Q: A tryptophan sits in a loop at the site on this target, a YdhG-like domain-containing protein. How does the starting minibinder, 69 residues long, meet it?

Target sequence: MGTTSTDVEHYLDDLQHPLKDGVLRLRAAILACDPDLTEHVKWNAPSFCRDGQDRVTFRLHPRDELQLVFHRGAGVRADTAEFTFHDPTGLLTWLAPDRAVIDFPDLRAVDVRQAQVVALVRRWVST

Starting binder: SIEEDIEEAKEIYKNYNDSLDEKLKKVIKRIVKKAGLLDKYSPEEAEGIAMFSLLTLGPEEFEEFIRSQ

Structure prediction before any mutation:
């Protein structure tokens, strides 16, 4: 299991969001899938890190949406031009070659997509 | 201008690291004020939204978000 953070726990305790149960479920499943993940709160969002880089980040504001942002950290990585990622699930909506989002419009979407999302996270954070 | 500030933020993004954090925050504060986000959000909320947009969603989504305000 990845490393939990008291700052993330405090953030979630105070969180007012209609899909909060979905946030809690996704957080637990993501932390469980990779022991090298850490988490913190950055820019008013819980974020999962691998090797000191933010890689998967909740988007919960300013609207009451629940999204996971898959990214490779701030800045341009040296291998960005060569970077590819195969998404057999079709859940990723690409914003750029190196960042994408998964939207969860309700708790049923969280439940239905959770296993596929976790599989995507495991592969993504190793890139 | 806000256009100049947006380009400055995007330039900082290209080579972003922790040492540029304060420089970026100063530029973001100017953008947030000029874009009218303080009409909708507290200063802390507006800065967080803008920083998230740039550093997490990327410079294209950031610019689109700011221009749509």
């Amino acid at each position: 299991m990845g490393t939990t953070s008291t700052d993330v726990e405090h953030y979630l305790d105070d969180l007012q969001h209609p899909l909060k149960d979905g946030v809690l479920r996704l957080r637990a499943a993501i932390l469980a899938c990779d022991p090298d993940l850490t988490e913190h709160v950055k820019w008013n969002a819980p974020s999962f890190c691998r090797d000191g880089q933010d890689r998967v980040t909740f988007r919960l504001h300013p609207r009451d949406e629940l999204q996971l942002v898959f990214h490779r950290g701030a800045g341009v990585r040296a291998d960005t031009a060569e970077f590819t990622f195969h998404d057999p699930t079709g859940l990723l909506t690409w914003l750029a070659p190196d960042r994408a989002v998964i939207d969860f419009p309700d708790l049923r979407a969280v439940d239905v997509r959770q296993a596929q999302v976790v599989a995507l996270v495991r592969r993504w954070v190793s890139t | 201008s806000i256009e100049e500030d947006i380009e400055e933020a995007k330039e900082i993004y290209k080579n972003y690291n922790d040492s540029l954090d304060e420089k970026l925050k100063k530029v973001i504060k100017r953008i947030v004020k000029k874009a009218g986000l303080l009409d909708k959000y507290s200063p802390e909320e507006a800065e967080g939204i803008a920083m998230f947009s740039l550093l997490t969603l990327g410079p294209e989504e950031f610019e689109e978000f700011i221009r749509s305000q």

A: Every structure and binding effect here is inferred by computation rather than observed. The binder's Lys25, Met51 and Leu55 gather around that tryptophan, the target's Trp43. The binder's third helix also lies against the target's strands, while its first helix reaches the target loop containing Ala74 and Gly75.

Q: Take that as the working design, and evaluate the effect of the binder substitution Gly58Tyr on affinity.

A: Predicted affinity decreases. Gly58, in a binder loop, only grazes the target's Arg99. Tyrosine rests against target Ala96 and Arg99 and hydrogen-bonds to Asp98, but the binder's Tyr13 loses its backbone hydrogen bond to target Gly75. The new contacts apparently cost more elsewhere than they bring, so glycine stays.

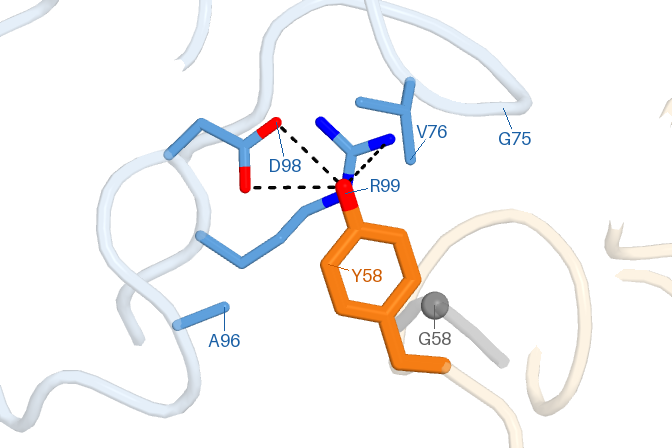
Gly58Tyr near target Ala96, Asp98 and Arg99, with the old side chain gray, the new one orange and target residues blue. Only one of the repeated predictions is pictured each time, with dashes for its possible hydrogen bonds; a bond that most other predictions lack is treated as absent in the text.

Q: Tell me if Met51Trp compromises binding.

A: Yes, predicted binding is compromised. Met51, on the third helix, lies against the target's Trp43, which the replacement hardly reaches. The binder shifts, and its Tyr13 loses the backbone bond to target Gly75. A bulky, rigid ring probably cannot fit where flexible methionine does.

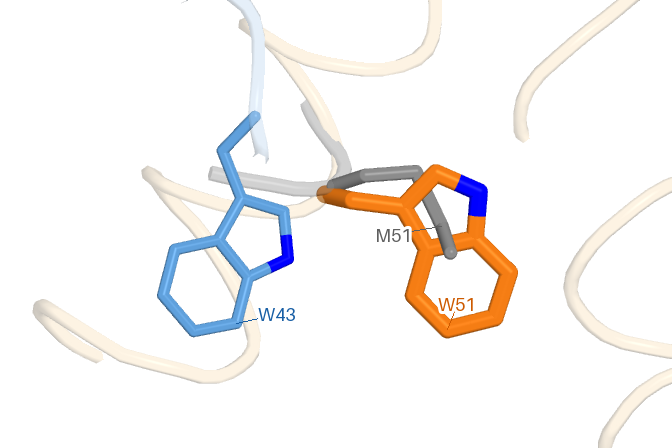
Met51Trp beside the target's Trp43.

Q: Does the variant with Asp21Glu, Leu55Met and Glu61Gln bind more tightly than the working design?

A: Yes, it is predicted to bind more tightly, and it becomes the working design. On the second helix, Asp21 scarcely reaches target Trp43, whereas the longer glutamate lies against it and forms a salt bridge with target Lys42. Met55 keeps leucine's contact with target Ala74 but loses Trp43, and Gln61 touches target Leu95 as glutamate does. The salt bridge is a plausible cause, though this step cannot separate the substitutions.

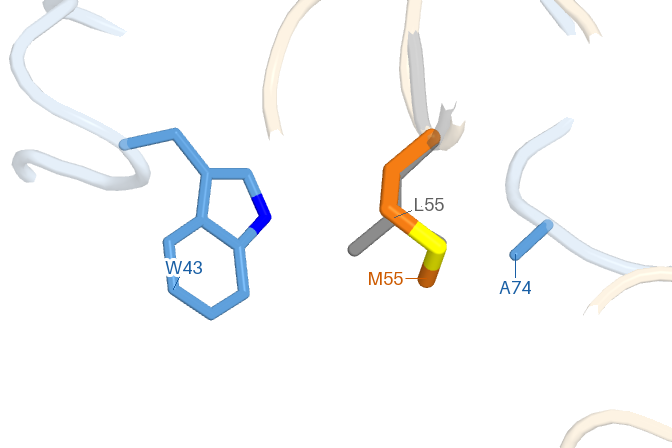
Leu55Met with the target's Trp43 and Ala74.

Q: Following Met51Arg, how does the binder compare with the working design?

A: It is predicted to bind far worse. Arginine still contacts the target's Trp43, but the binder's Lys25 no longer does. A positive charge may be poorly tolerated in this snug spot, which seems to suit a side chain both flexible and nonpolar.

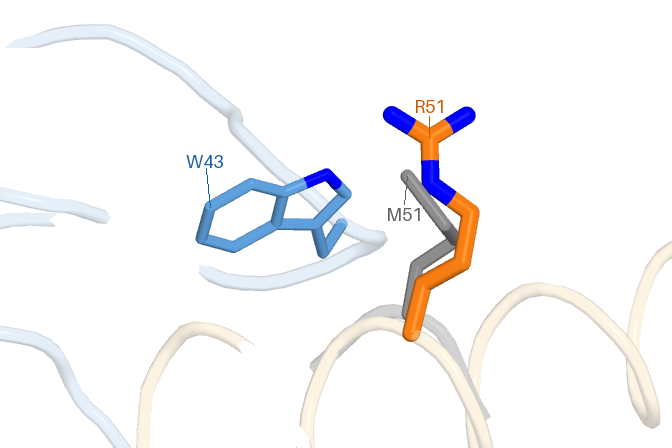
Met51Arg beside the target's Trp43.

Q: I'm curious whether Thr56Ile leaves the target bound more firmly.

A: No, about as firmly in the prediction, so threonine stays. Either residue, on the third helix, nestles against target Thr57, Val69 and His71 and hydrogen-bonds through its backbone to Arg99. Isoleucine also reaches target Trp43, without evident benefit. Both side chains branch close to the backbone, so shape may matter more than threonine's hydroxyl.

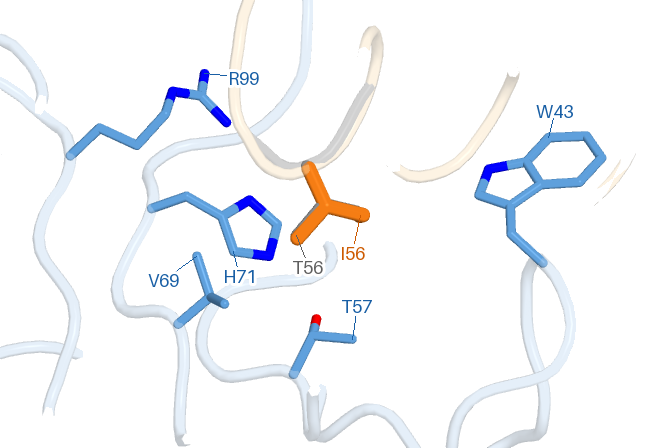
Thr56Ile among the target's Trp43, Thr57, Val69, His71 and Arg99.

Q: What effect does Tyr13Thr have on affinity?

A: Computed affinity decreases. Tyr13, on the first helix, lies along target Ala74 and Gly75, bonds backbone to backbone with Gly75, and hydrogen-bonds to Arg99. Threonine retains only a faint touch on Ala74, and is probably too short to span the target's loop and strand.

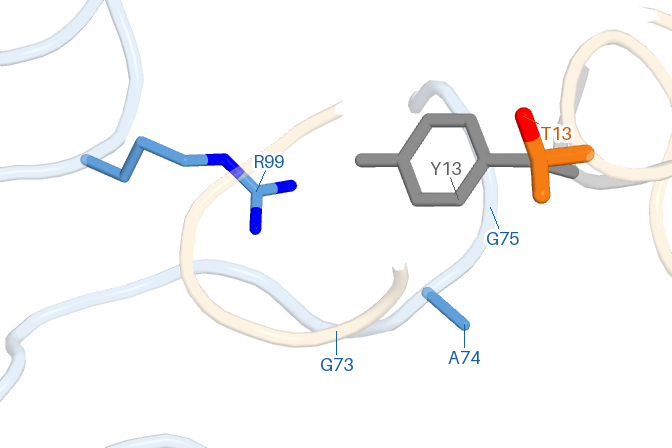
Tyr13Thr with the target's Ala74, Gly75 and Arg99.

Q: Does Gly58Ala compromise binding?

A: Yes, severely, according to the prediction. Alanine trades glycine's glancing contact with target Arg99 for nothing steady, and the binder moves, parting its Lys25, Ile49 and Phe52 from target Trp43, Pro62 and Ala45 respectively. New contacts elsewhere do not compensate. Since tyrosine also hurts here, the loop may need a backbone shape that only glycine adopts easily.

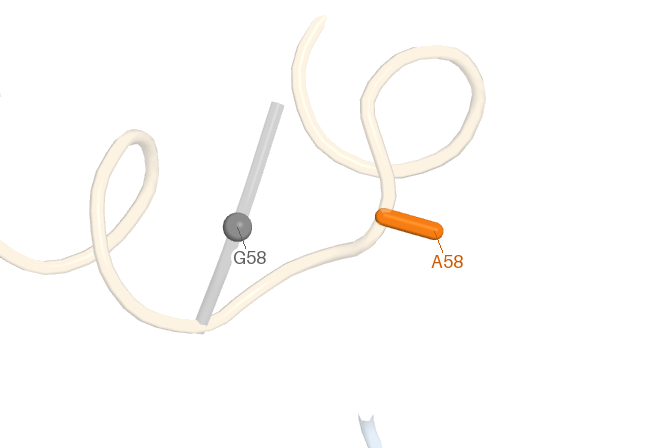
Gly58Ala, with the old binder laid onto the new pose and no target residue near enough to draw.

Q: Does the Tyr16Thr variant bind more tightly than the working design?

A: No; modelled binding is weaker. Tyr16, in the loop after the binder's first helix, leans on target Ala74, while threonine merely brushes Ala74 and Gly75. The broad ring probably covers these small residues better.

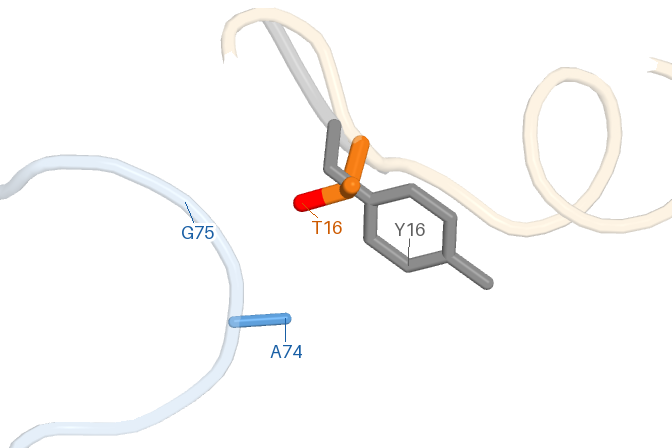
Tyr16Thr near the target's Ala74 and Gly75.

Q: How does the binder compare following Tyr13Leu, Tyr41Val and Gly58Tyr together?

A: It is expected to bind far worse. Leu13 loses tyrosine's hydrogen bonds to target Gly75 and Arg99, and Val41, in a loop, gives up the contact with target Pro62. Tyr58 gains contacts with target Val76, Ala96, Pro97 and Asp98. Changes at binder positions 13 and 58 each hurt alone, so both may contribute; valine's share is unknown.

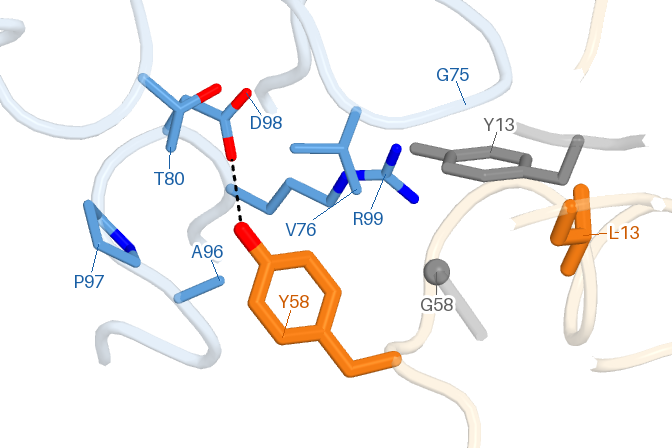
Tyr13Leu and Gly58Tyr with the target's Gly75, Val76, Ala96, Pro97, Asp98 and Arg99.

Q: I wonder whether Met55Leu leaves the target bound more firmly.

A: Yes, more firmly by prediction, and it is carried forward. Back on the third helix, leucine touches both target Trp43 and Ala74, where methionine holds only Ala74. Its branched tip seems to fill that space better. This suggests that the earlier gain comes from Asp21Glu, Glu61Gln or both.

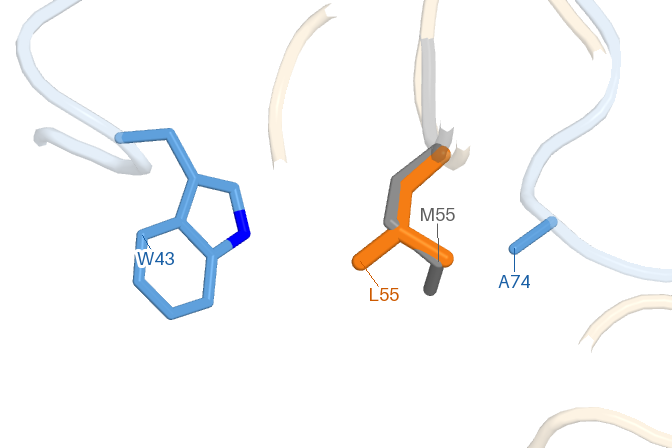
Met55Leu with the target's Trp43 and Ala74.

Q: Evaluate the effect of Gln61Phe on affinity.

A: There is no discernible effect on predicted affinity, so glutamine stays. Both residues meet target Leu95 from the fourth helix, and in the variant the binder's Leu57 reaches it too. Extra nonpolar surface here apparently brings little.

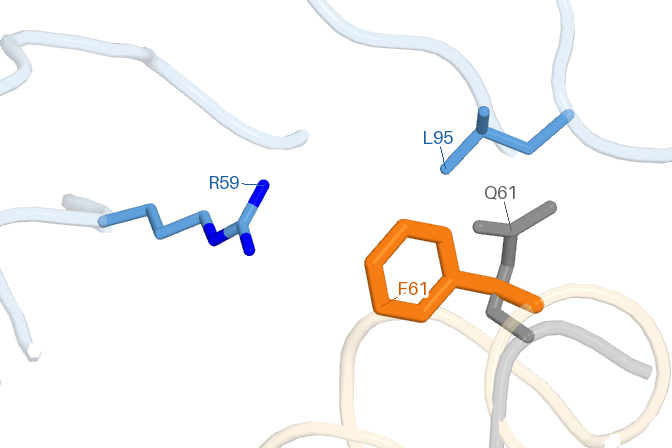
Gln61Phe near the target's Arg59 and Leu95.

Q: Tell me if Gly48Asp compromises binding.

A: It doesn't; it strengthens predicted binding and joins the working design. Gly48, on the third helix, hardly touches target Trp43, whereas aspartate sits against both Trp43 and Asn44. No salt bridge appears, so the gain may come from filling a gap, or from steadying the helix by replacing a flexible glycine.

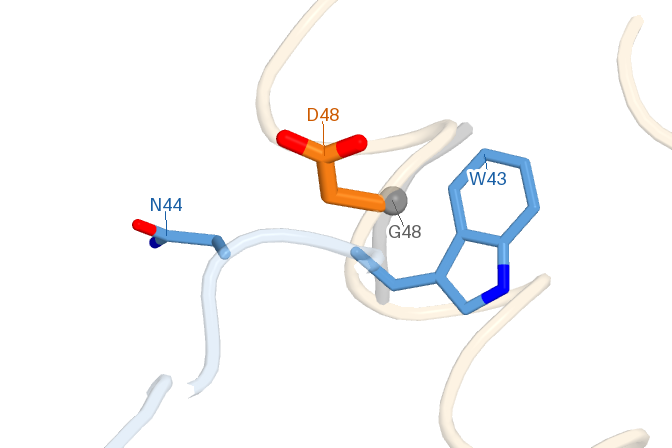
Gly48Asp beside the target's Trp43 and Asn44.

Q: With Tyr13Gln, Lys14Leu and Leu55Asp, does the binder hold the target more tightly?

A: No; predicted binding is weaker. Gln13 loses the hydrogen bonds to target Gly75 and Arg99, and Leu14 loses lysine's backbone bond to target Val76. Asp55 gives up target Ala74 but hydrogen-bonds to Trp43 and pairs with Lys42, while the binder's Glu21 loses both those partners. The salt bridge is thus only relocated, and the loosened target loop may explain the decline.

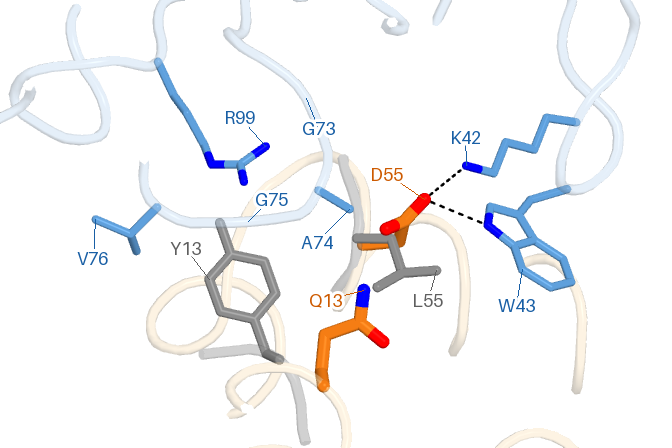
Leu55Asp and Tyr13Gln with the target's Lys42, Trp43, Ala74, Gly75 and Arg99.

Q: Following Glu21Asp, Asp48Gly and Gly58Gln, how does the binder compare?

A: It binds far worse in the prediction. Asp21 loses target Lys42 and Trp43, and Gly48 only skims Trp43 and Asn44. Gln58 settles against target Ala96 and Arg99, but the binder's Lys14 loses its bond to target Val76. This step undoes two retained substitutions and replaces the loop glycine, so none can be blamed alone.

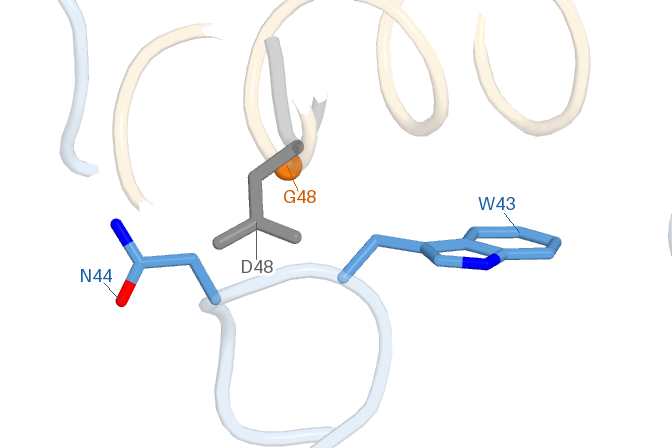
Asp48Gly beside the target's Trp43 and Asn44.

Q: I'm curious whether Tyr13Met, Lys14Trp and Asp48Met leave the target bound more firmly.

A: No, less firmly, as modelled. Met13 and Trp14 touch target Gly75 and Val76 respectively, but without the hydrogen bonds of the residues they replace. Met48 meets target Trp43 and Asn44 as aspartate does. The lost bonds are a likely cause, although no substitution is isolated here.

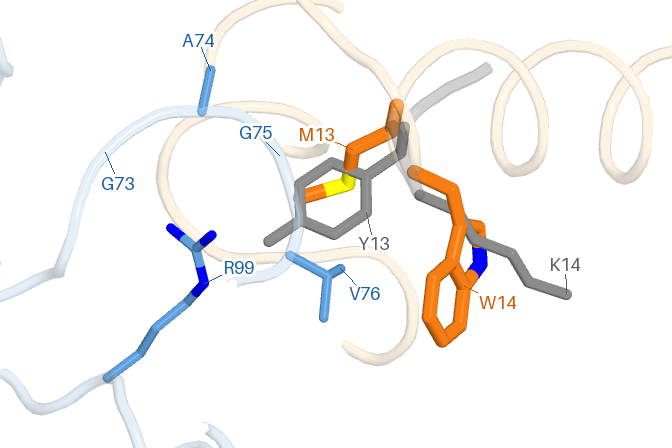
Tyr13Met and Lys14Trp with the target's Ala74, Gly75, Val76 and Arg99.

Q: Evaluate the combined effect of Met51Phe, Thr56Asp and Leu57Tyr.

A: Predicted affinity decreases sharply. The original residues, all on the third helix, between them cover target Trp43, Thr57, Val69 and His71. The variant cannot be placed reliably on the target, so its contacts offer no explanation. Two rings and a charge may be more than this close-fitting surface can accommodate.

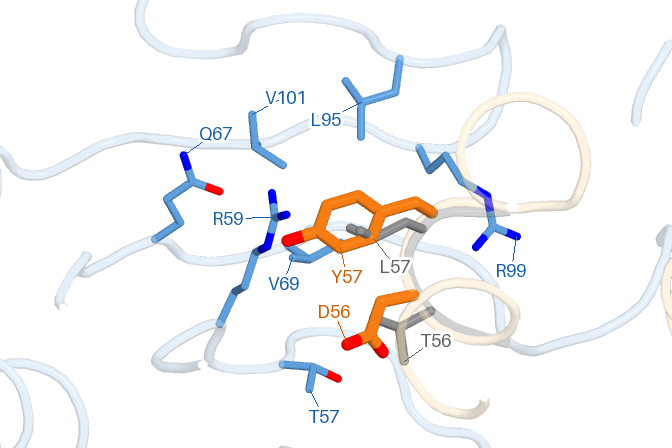
Thr56Asp and Leu57Tyr, laid onto the earlier design's pose, near the target's Thr57, Val69, Leu95 and Arg99.

Q: Do Glu21Ile, Asp48Ile and Thr56Leu compromise binding?

A: Yes, computed binding is badly compromised. Ile21 cannot form the salt bridge with target Lys42, Ile48 keeps target Trp43 but drops Asn44, and Leu56 gains target Trp43 while losing Val69. The binder's Lys14 and Lys25 also lose their contacts. Added nonpolar bulk seems a poor exchange for specific partners, though the individual effects are unresolved.

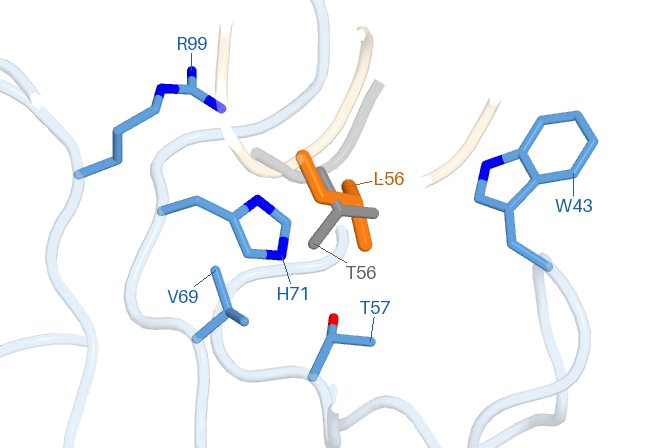
Thr56Leu among the target's Trp43, Thr57, Val69, His71 and Arg99.

Q: Which design comes out best overall?

A: The one carrying Asp21Glu, Gly48Asp and Glu61Gln, with Leu55 restored. It is predicted to bind far better than the start, and its interface is modelled with confidence.

Final binder: SIEEDIEEAKEIYKNYNDSLEEKLKKVIKRIVKKAGLLDKYSPEEAEDIAMFSLLTLGPEQFEEFIRSQ

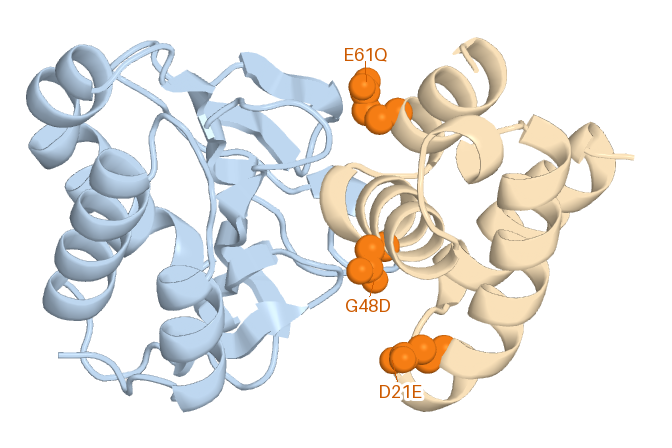
The whole final complex, with the target pale blue, the binder pale orange and side chains that differ from the start as orange spheres.

Q: What does this target want from a binder?

A: The predictions favor a close fit around the target's Trp43, with flexible, nonpolar methionine at binder position 51, branched leucine at 55 and aspartate rather than glycine at 48. They also appear to favor a glutamate at 21, long enough to reach target Lys42, though that substitution is never isolated.

Along the target loop from Ala74 to Val76, they favor tyrosines at binder positions 13 and 16, with the backbone hydrogen bonds of 13 and 14 intact. Against the target's strands, binder position 56 accepts threonine or isoleucine, and 61 accepts glutamine or phenylalanine. The binder's Phe52 spreads across those strands, but is never varied.

The predictions argue against replacing the binder's loop Gly58, putting a bulky ring or positive charge at 51, and shortening Tyr13 or Tyr16. A new contact is worth little if it dislodges those the binder already has.